Mutating an antibody Fv against a Cohaesibacter DUF3168 protein

The target was a DUF3168 domain-containing protein from Cohaesibacter: MALDTAKAQEALVIKLTDAAICDGRVYDFLPESSSSQKGAVGQVYPFCVLDDLRIEEDDVGRAQRDLLYQVVQVWTKAGGKAEAQQISDAIKALLHRLTLAVSDGQSLRIVWENTQVFNDADGRAYRGAMRFRIHHEEDC

The starting Fv, with its heavy (H:) and light (L:) chains each numbered sequentially: VH: EVQLQQSGAELVKPGASVKLSCKASGYTFTDYVMHWVKQRPGRGLEWIGRITPIIDMAKYNEKFKSKATLTVDKPSSTAYMQLSSLTSEDSAVYYCARMLLSPRSKDRYWGQGTTLTVSS VL: QAVVTQESALTTSPGETVTLTCRSSTGAESVLPSANWVQEKPDHLFTGLIGGASIRFPGVPARFSGSLIGNKAALTITGAQTEDEAIYFCALIEGTRWVFGGGTKLTVL

The predicted pose of the binder on its target:
């Protein structure tokens, strides 16, 4: 059964929101933003954005329906780089080596790869960018 | 199977401090925010604050910032609320609760409450 | 100091439809989709009913429904039963904090 990427991201959003990451301002879609999210809550910081899931093929040309990549971004202002790092560390602690249930018989195995924290040169904001490798597992 | 087990009733004198506990079981403690709520008869419910256990960060209702201190002990899956400088106005039932922001998360788990009586 | 306003008491009869309402003193409609409805029965028994203004939690009877009506969140009990006699609290998120209403005591006679 192929993974529904929308349901996978929904599970990630719920996971982060339940822990009140960014006070629950966790978004999986930015219809009009090029570099930052102005969601229904407006420009309230901090907030967290999940980039689109990326699916990769294996080395022999078969679709690797079981291997995905997720970038998670955290945006901060008044709390600076320290807040961005703290929230990124919390997201890593929640997701690293987690097996996350998505639907009946399906799950995601999530592995943190790296974190980069930097300031946005054009804004007075700071950003944490985390990369996760995700294995889709079907337990049947 | 999710349970929030709160500490027993307290009888304390004005001016003292008290520390109430809430032990979570049946789920991963650091995955969920924990809230604290005050109930006095005829006064409804008042939100005291919340704590995010994974980063040990509390946020408070302004009314309670000088009254309550929220902490956690991750290894024992236990949340704590300390109330200071007690007065008769602090006599109430206090609840811990898992109330979640996402509409897709179940927000059905409340502790049984701890009755605090402040009496001279 | 934000105030969440609910009716203080309502009386209904078995089989009737009753609607409880909840609004914020700020009138901010953006917070209404966060509305949670919680039932309190004797011995401090709290049960979550509705989250996200309209989403019924598992195990909650179908007679309970949540909606938004104008600048209010609403809890409707269609075909009230005697066991529905309870206090019903609304909770909204204003800014970074939860704000509870004063609760509505529902009497079913």
């Amino acid at each position: 059964m192929a993974l529904d990427t929308a349901k996978a991201q929904e599970a990630l959003v719920i996971k982060l929101t339940d822990a009140a990451i960014c006070d629950g301002r966790v978004y999986d879609f930015l219809p009009e933003s090029s570099s930052s999210q102005k969601g229904a809550v407006g420009q309230v910081y901090p907030f967290c954005v999940l980039d689109d899931l990326r699916i990769e093929e294996d080395d022999v040309g078969r679709a690797q329906r079981d291997l995905l990549y997720q970038v998670v971004q955290v945006w901060t202002k008044a709390g600076g780089k320290a807040e961005a790092q703290q929230i990124s560390d919390a997201i890593k602690a929640l997701l690293h080596r987690l097996t996350l249930a998505v639907s009946d018989g399906q799950s995601l195995r999530i592995v943190w790869e790296n974190t980069q924290v930097f300031n946005d040169a054009d804004g007075r904001a700071y950003r944490g960018a985390m990369r996760f490798r995700i294995h889709h597992e079907e337990d049947c | 199977e999710v349970q929030l087990q709160q500490s027993g009733a307290e009888l304390v004198k004005p001016g003292a401090s008290v520390k109430l506990s809430c032990k979570a079981s049946g789920y991963t403690f650091t995955d969920y925010v924990m809230h604290w709520v005050k109930q006095r008869p005829g006064r409804g419910l008042e939100w005291i604050g919340r704590i995010t256990p994974i980063i040990d960060m509390a946020k408070y209702n302004e009314k309670f910032k000088s009254k309550a201190t929220l902490t956690v002990d991750k290894p024992s899956s236990t949340a704590y609320m300390q109330l200071s400088s007690l007065t008769s106005e602090d006599s109430a039932v206090y609840y811990c609760a898992r109330m979640l922001l996402s509409p897709r998360s179940k927000d059905r788990y409340w502790g049984q409450g701890t009755t605090l009586t402040v009496s001279s | 100091q934000a105030v969440v306003t609910q009716e203080s008491a309502l009386t209904t009869s078995p089989g009737e439809t009753v609607t409880l309402t909840c609004r914020s003193s700020t009138g901010a409609e953006s917070v209404l989709p966060s509305a949670n409805w919680v039932q309190e029965k004797p011995d401090h028994l709290f049960t979550g009913l509705i989250g996200g203004a309209s989403i019924r939690f598992p195990g909650v009877p179908a007679r309970f429904s949540g909606s938004l009506i104008g600048n209010k969140a609403a809890l409707t009990i269609t075909g009230a039963q005697t066991e529905d006699e309870a206090i019903y609290f609304c909770a909204l998120i204003e800014g970074t904090r939860w704000v509870f209403g004063g609760g509505t005591k529902l009497t079913v006679l």

Every structure and outcome below was computed, and none was measured in an experiment.

1. The first step applied H:L100R + H:R104K + H:S105Y to CDR-H3 of the starting template. H:L100 had packed against target D18, H:S105 had hydrogen-bonded to it, and H:R104 had lain against target E10 and I14, forming a salt bridge with E10. The variant came out behind in the prediction and was dropped. H:R100 paired with target D18, H:K104 kept only the salt bridge, and H:Y105 met target I14, while H:S102 lost contact with target T17. The new contacts apparently did not repay the lost packing and hydrogen bond.

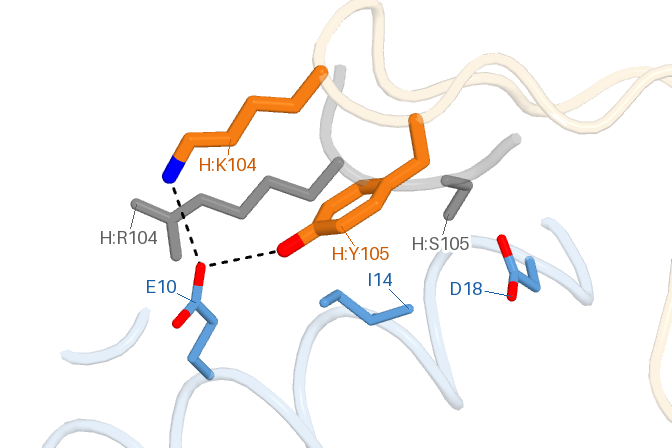
H:R104K and H:S105Y near target E10, I14 and D18, with old side chains gray, new ones orange and target residues blue. The close-ups each come from a single predicted structure, whose polar contacts are dashed; the discussion ignores those that don't recur across predictions.

2. H:D31L + H:R50K + H:R104Q changed residues that had formed salt bridges with target K15, D23 and E10, respectively. The prediction put this variant far behind the template, which stayed in place. No reliable binding pose emerged. Removing charges that complemented the target was a plausible cause, though no single mutation could be blamed.

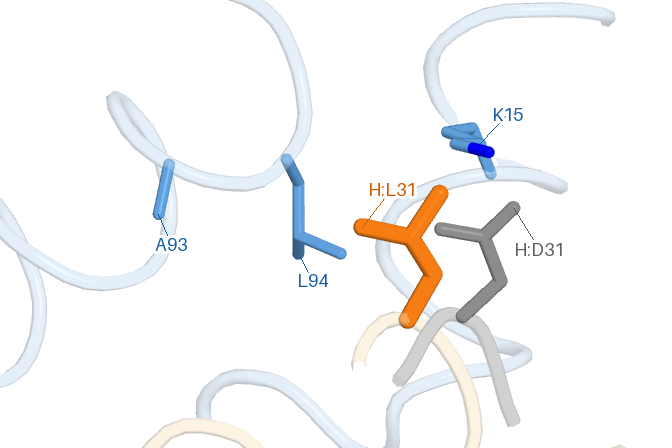
H:D31L, overlaid on the template's pose, with target K15, A93 and L94.

3. Next came H:D31N + H:R50D + H:I55P. H:D31 and H:R50 had paired with target K15 and D23, and H:I55 in CDR-H2 had rested on target A90, in a helix. This combination fell far behind and was discarded, its placement on the target uncertain. Asparagine lacks aspartate's charge, an aspartate at H:50 might repel target D23, and proline restricts the backbone, so any of the three could have hurt.

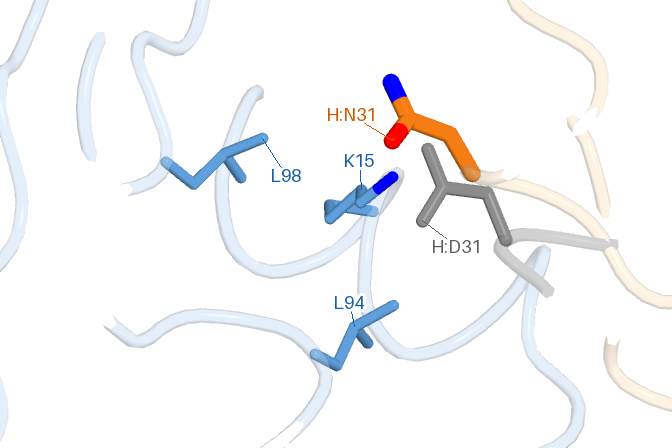
H:D31N with target K15, L94 and L98.

4. H:D31Y alone replaced the CDR-H1 aspartate that had paired with target K15. It came out far behind, leaving the template unchanged. The Fv could not be placed with confidence, so the tyrosine's contacts were unknown. One mutation was enough here, which suggested that the lysine on this target helix needed a compact, negatively charged partner.

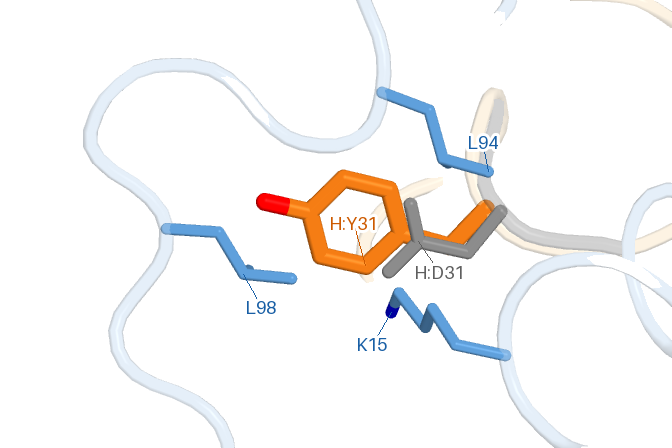
H:D31Y beside target K15, L94 and L98.

5. H:V33A shortened a CDR-H1 residue that had packed against target A20 and made a backbone-to-backbone hydrogen bond with target D18. The variant came out ahead in the prediction and became the template. Alanine kept the hydrogen bond but gave up the packing. Meanwhile H:R50 settled against target A20 and D23, and H:I54 reached target A90. The smaller side chain may have let its neighbors fit the surface more closely.

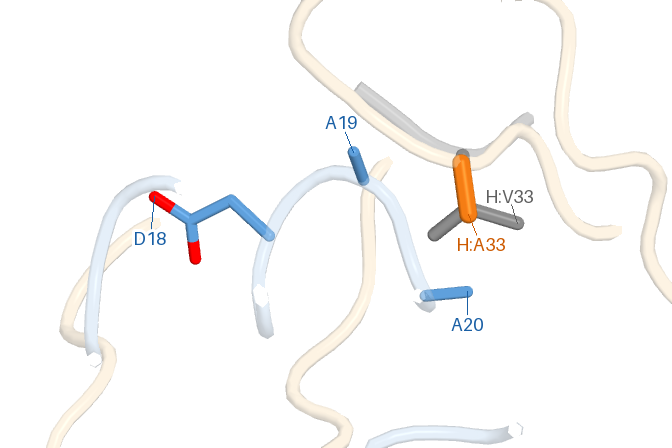
H:V33A with target D18, A19 and A20.

6. This step combined H:A33G + H:I54L + L:T96V. H:A33 had bonded to the backbone of target D18, H:I54 had touched target A90 and A93, and L:T96 in CDR-L3 had leaned on target D23. The result landed far behind and was not kept. All those contacts survived, and H:L54 also reached target L94, so the contacts did not explain the drop. Glycine's flexibility, or a nonpolar valine beside a charged aspartate, might have contributed.

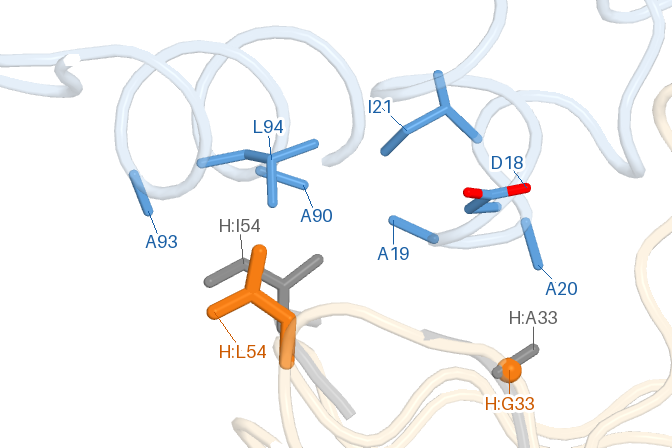
H:I54L and H:A33G among target residues including D18, A20, A90, A93 and L94.

7. H:R108Q + L:I93L altered positions in CDR-H3 and CDR-L3 that had no lasting contact with the target. The pair moved ahead in the prediction, and both mutations entered the template. Neither new residue engaged the target steadily. H:R50 even lost its packing against target A20 and D23, though its salt bridge remained, and H:S105 lost its hydrogen bond to target D18. The contacts offered no reason for the gain, which may have come indirectly through loop shape or charge.

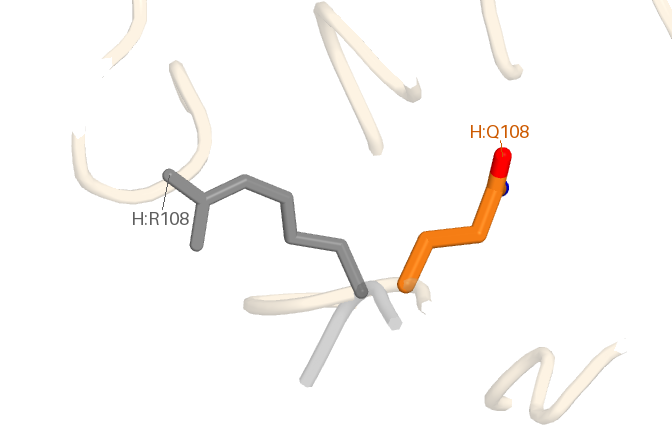
H:R108Q, with no target residue near enough to be drawn.

8. In H:D31T + H:R50K, the aspartate being replaced had paired with target K15 and made a backbone hydrogen bond to target A19, while the arginine had paired with target D23. The variant trailed far behind, and the template stood. No dependable pose was found. Threonine could not supply the negative charge, and lysine, though still positive, may not have matched arginine's reach and hydrogen-bonding geometry. The two effects could not be separated.

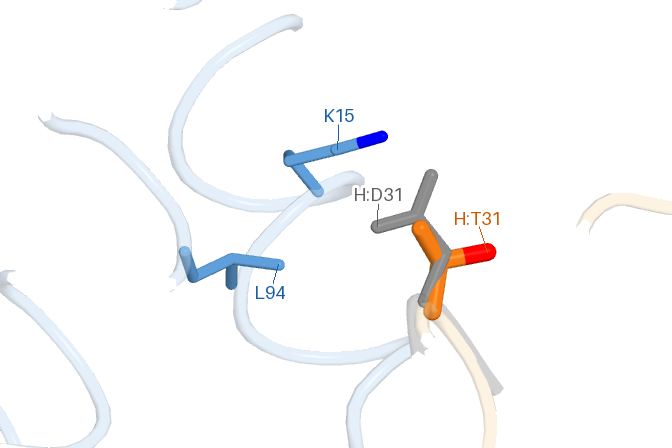
H:D31T next to target K15 and L94.

9. H:Y32F + H:A33L + H:R50Y changed a tyrosine that had packed against target D18, the alanine bonded to that residue's backbone, and the arginine paired with target D23. In the prediction it finished far behind and was set aside. The modelled complex was too uncertain to read. Leucine may have crowded a position where alanine had outdone valine, and the loss of the arginine's charge or the tyrosine's hydroxyl could also have mattered.

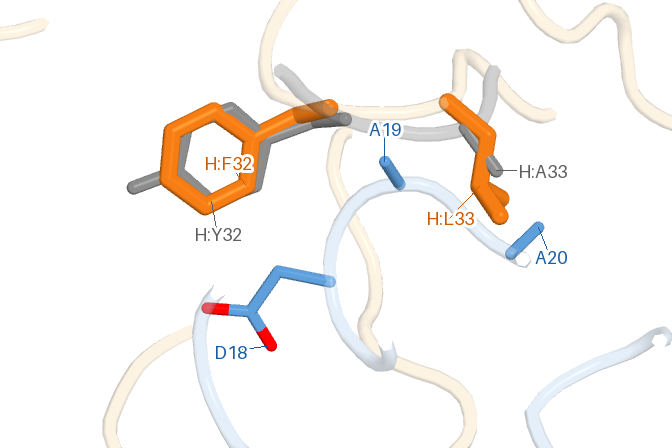
H:A33L and H:Y32F with target D18, A19 and A20.

10. H:T30Y enlarged a CDR-H1 residue that had only grazed target A19 and L94. It came out about level with the template and was not carried forward. The tyrosine packed against target L94, and H:K59 gained packing against target D23. This position seemed to lie at the rim of the interface, where a ring could fit without improving predicted binding.

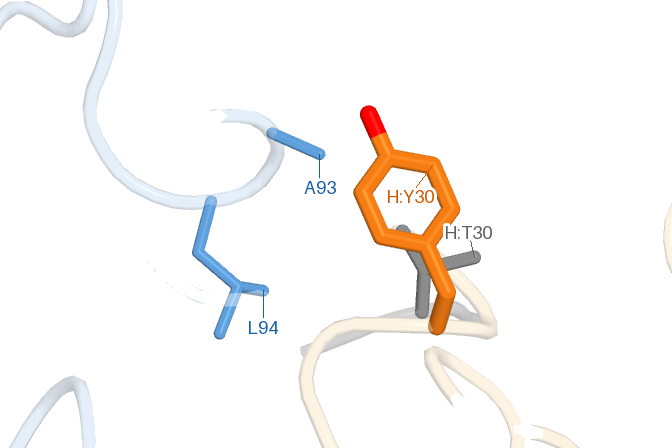
H:T30Y beside target A93 and L94.

11. H:Y32D + H:A33M + H:I55G followed. H:Y32 and H:A33 had held target D18 through packing and a backbone hydrogen bond, and H:I55 had covered target A90. The prediction left the variant far behind, so the template was retained. With no trustworthy pose, the reasons remained guesses: aspartate might have repelled target D18, methionine might have been too long, and glycine offered no side chain to pack against the helix.

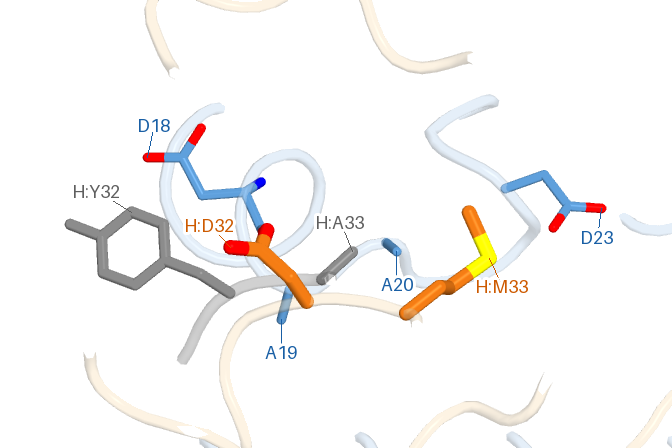
H:A33M and H:Y32D with target D18, A19, A20 and D23.

12. H:D31L was tried by itself, at the position that had supplied the salt bridge to target K15 and the backbone bond to target A19. It came out far behind and was rejected. Leucine merely brushed target K15, D18, A19 and L94, and H:I54 lost target A90. Elsewhere H:R50 gained packing against target D23, H:S102 met target T17, and H:T52 bonded to the backbone of target A19. Since leucine and aspartate branch similarly, the missing charge was the likeliest cause, in agreement with step 4.

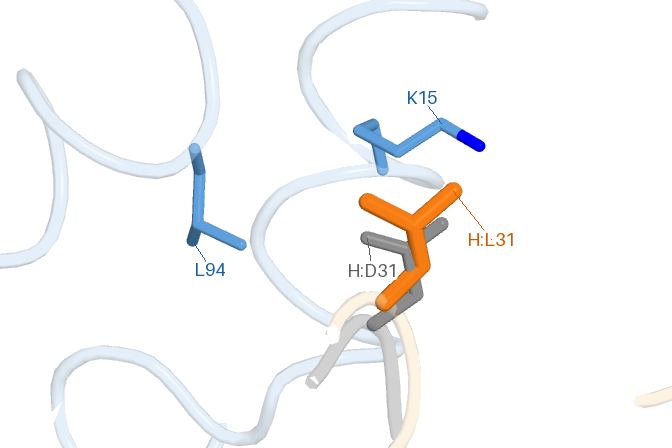
H:D31L with target K15 and L94.

13. H:T52S + H:M57I + L:P33D spanned CDR-H2 and CDR-L1. In the template, H:T52 had only skimmed target A19 and A20, H:M57 had hardly reached target Q86, and L:P33 had made no consistent contact. This variant came out ahead and took over as the template. H:S52 hydrogen-bonded to the backbone of target A19, as threonine had in the starting Fv. Target D23 gained a hydrogen bond from L:T96 and packing from H:K59, while H:I57 stayed marginal and L:D33 found no steady partner. A better polar fit probably helped, but the credit belonged to the three mutations as a group.

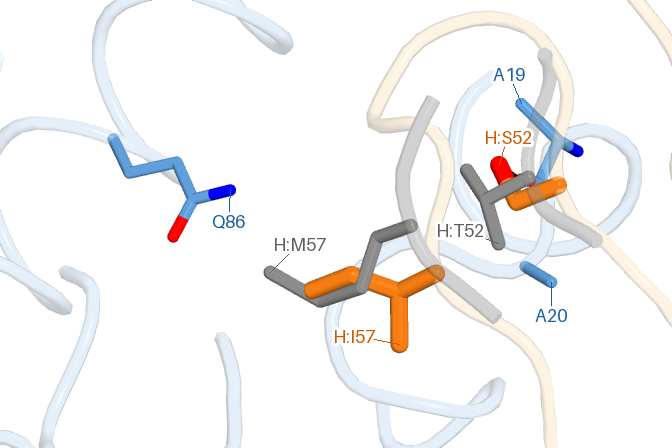
H:T52S and H:M57I with target A19, A20 and Q86.

14. H:A33Q + H:I55P + H:L101I touched all three heavy-chain CDRs. H:A33 had bonded to the backbone of target D18, H:I55 had packed against target Q86, I87 and A90, and H:L101 had rested on target A20. The variant ended far behind in the prediction and was not adopted. It had no convincing pose. A larger residue at H:33 and a proline at H:55 had each appeared in earlier setbacks, so crowding or loop distortion was plausible, although the isoleucine could also have contributed.

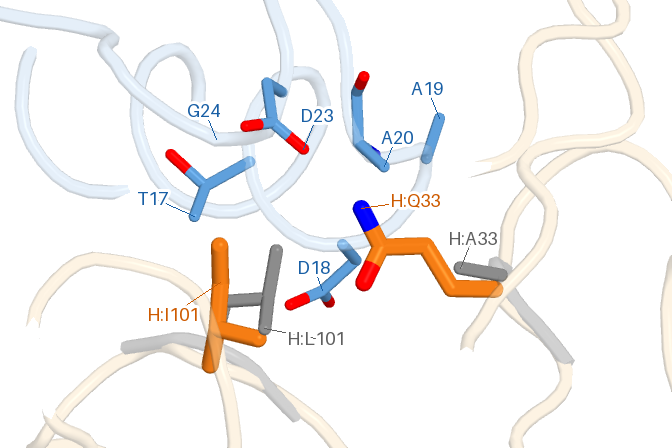
H:L101I and H:A33Q, overlaid on the template's pose, with target T17, D18, A19, A20, D23 and G24.

The best design was the template from step 13, carrying H:V33A + H:T52S + H:M57I + H:R108Q + L:P33D + L:I93L. It came out far ahead of the starting Fv in the prediction, with a confidently modelled interface.

Its sequence was: VH: EVQLQQSGAELVKPGASVKLSCKASGYTFTDYAMHWVKQRPGRGLEWIGRISPIIDIAKYNEKFKSKATLTVDKPSSTAYMQLSSLTSEDSAVYYCARMLLSPRSKDQYWGQGTTLTVSS VL: QAVVTQESALTTSPGETVTLTCRSSTGAESVLDSANWVQEKPDHLFTGLIGGASIRFPGVPARFSGSLIGNKAALTITGAQTEDEAIYFCALLEGTRWVFGGGTKLTVL

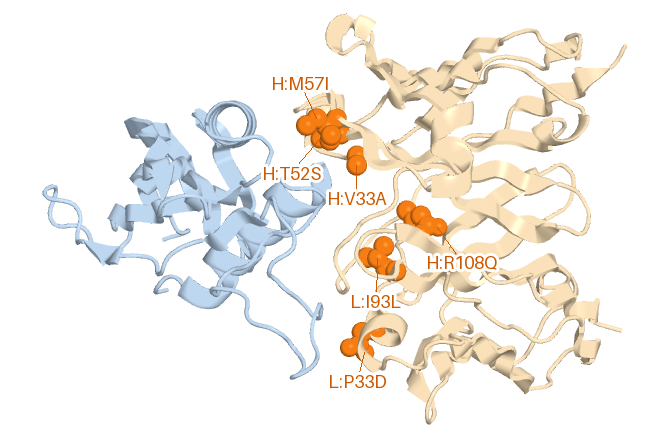
The whole final complex, with the target pale blue, the binder pale orange and the side chains that differ from the start as orange spheres.

Overall, the predictions favored a binder that met the target's charges with opposite ones. The clearest case was aspartate at H:31 facing target K15, since every variant without it fell far behind, including two single mutants. H:R50 and H:K59 paired with target D23, supported by the hydrogen bond from L:T96, and H:R104 paired with target E10, though none of these was tested alone.

Against target D18 to A20, the predictions favored small residues that bonded to the backbone: alanine at H:33 and, with less direct evidence, serine at H:52. H:Y32, H:L100 and H:L101 packed around the same stretch, while the hydrophobic H:I54 and H:I55 covered the helical target surface from Q86 to L94.

The main thing to avoid was losing the charge at H:31. On the evidence of combined mutations only, the predictions also disfavored replacing H:R50 or H:R104, placing glycine or a large side chain at H:33, and placing proline or glycine at H:55.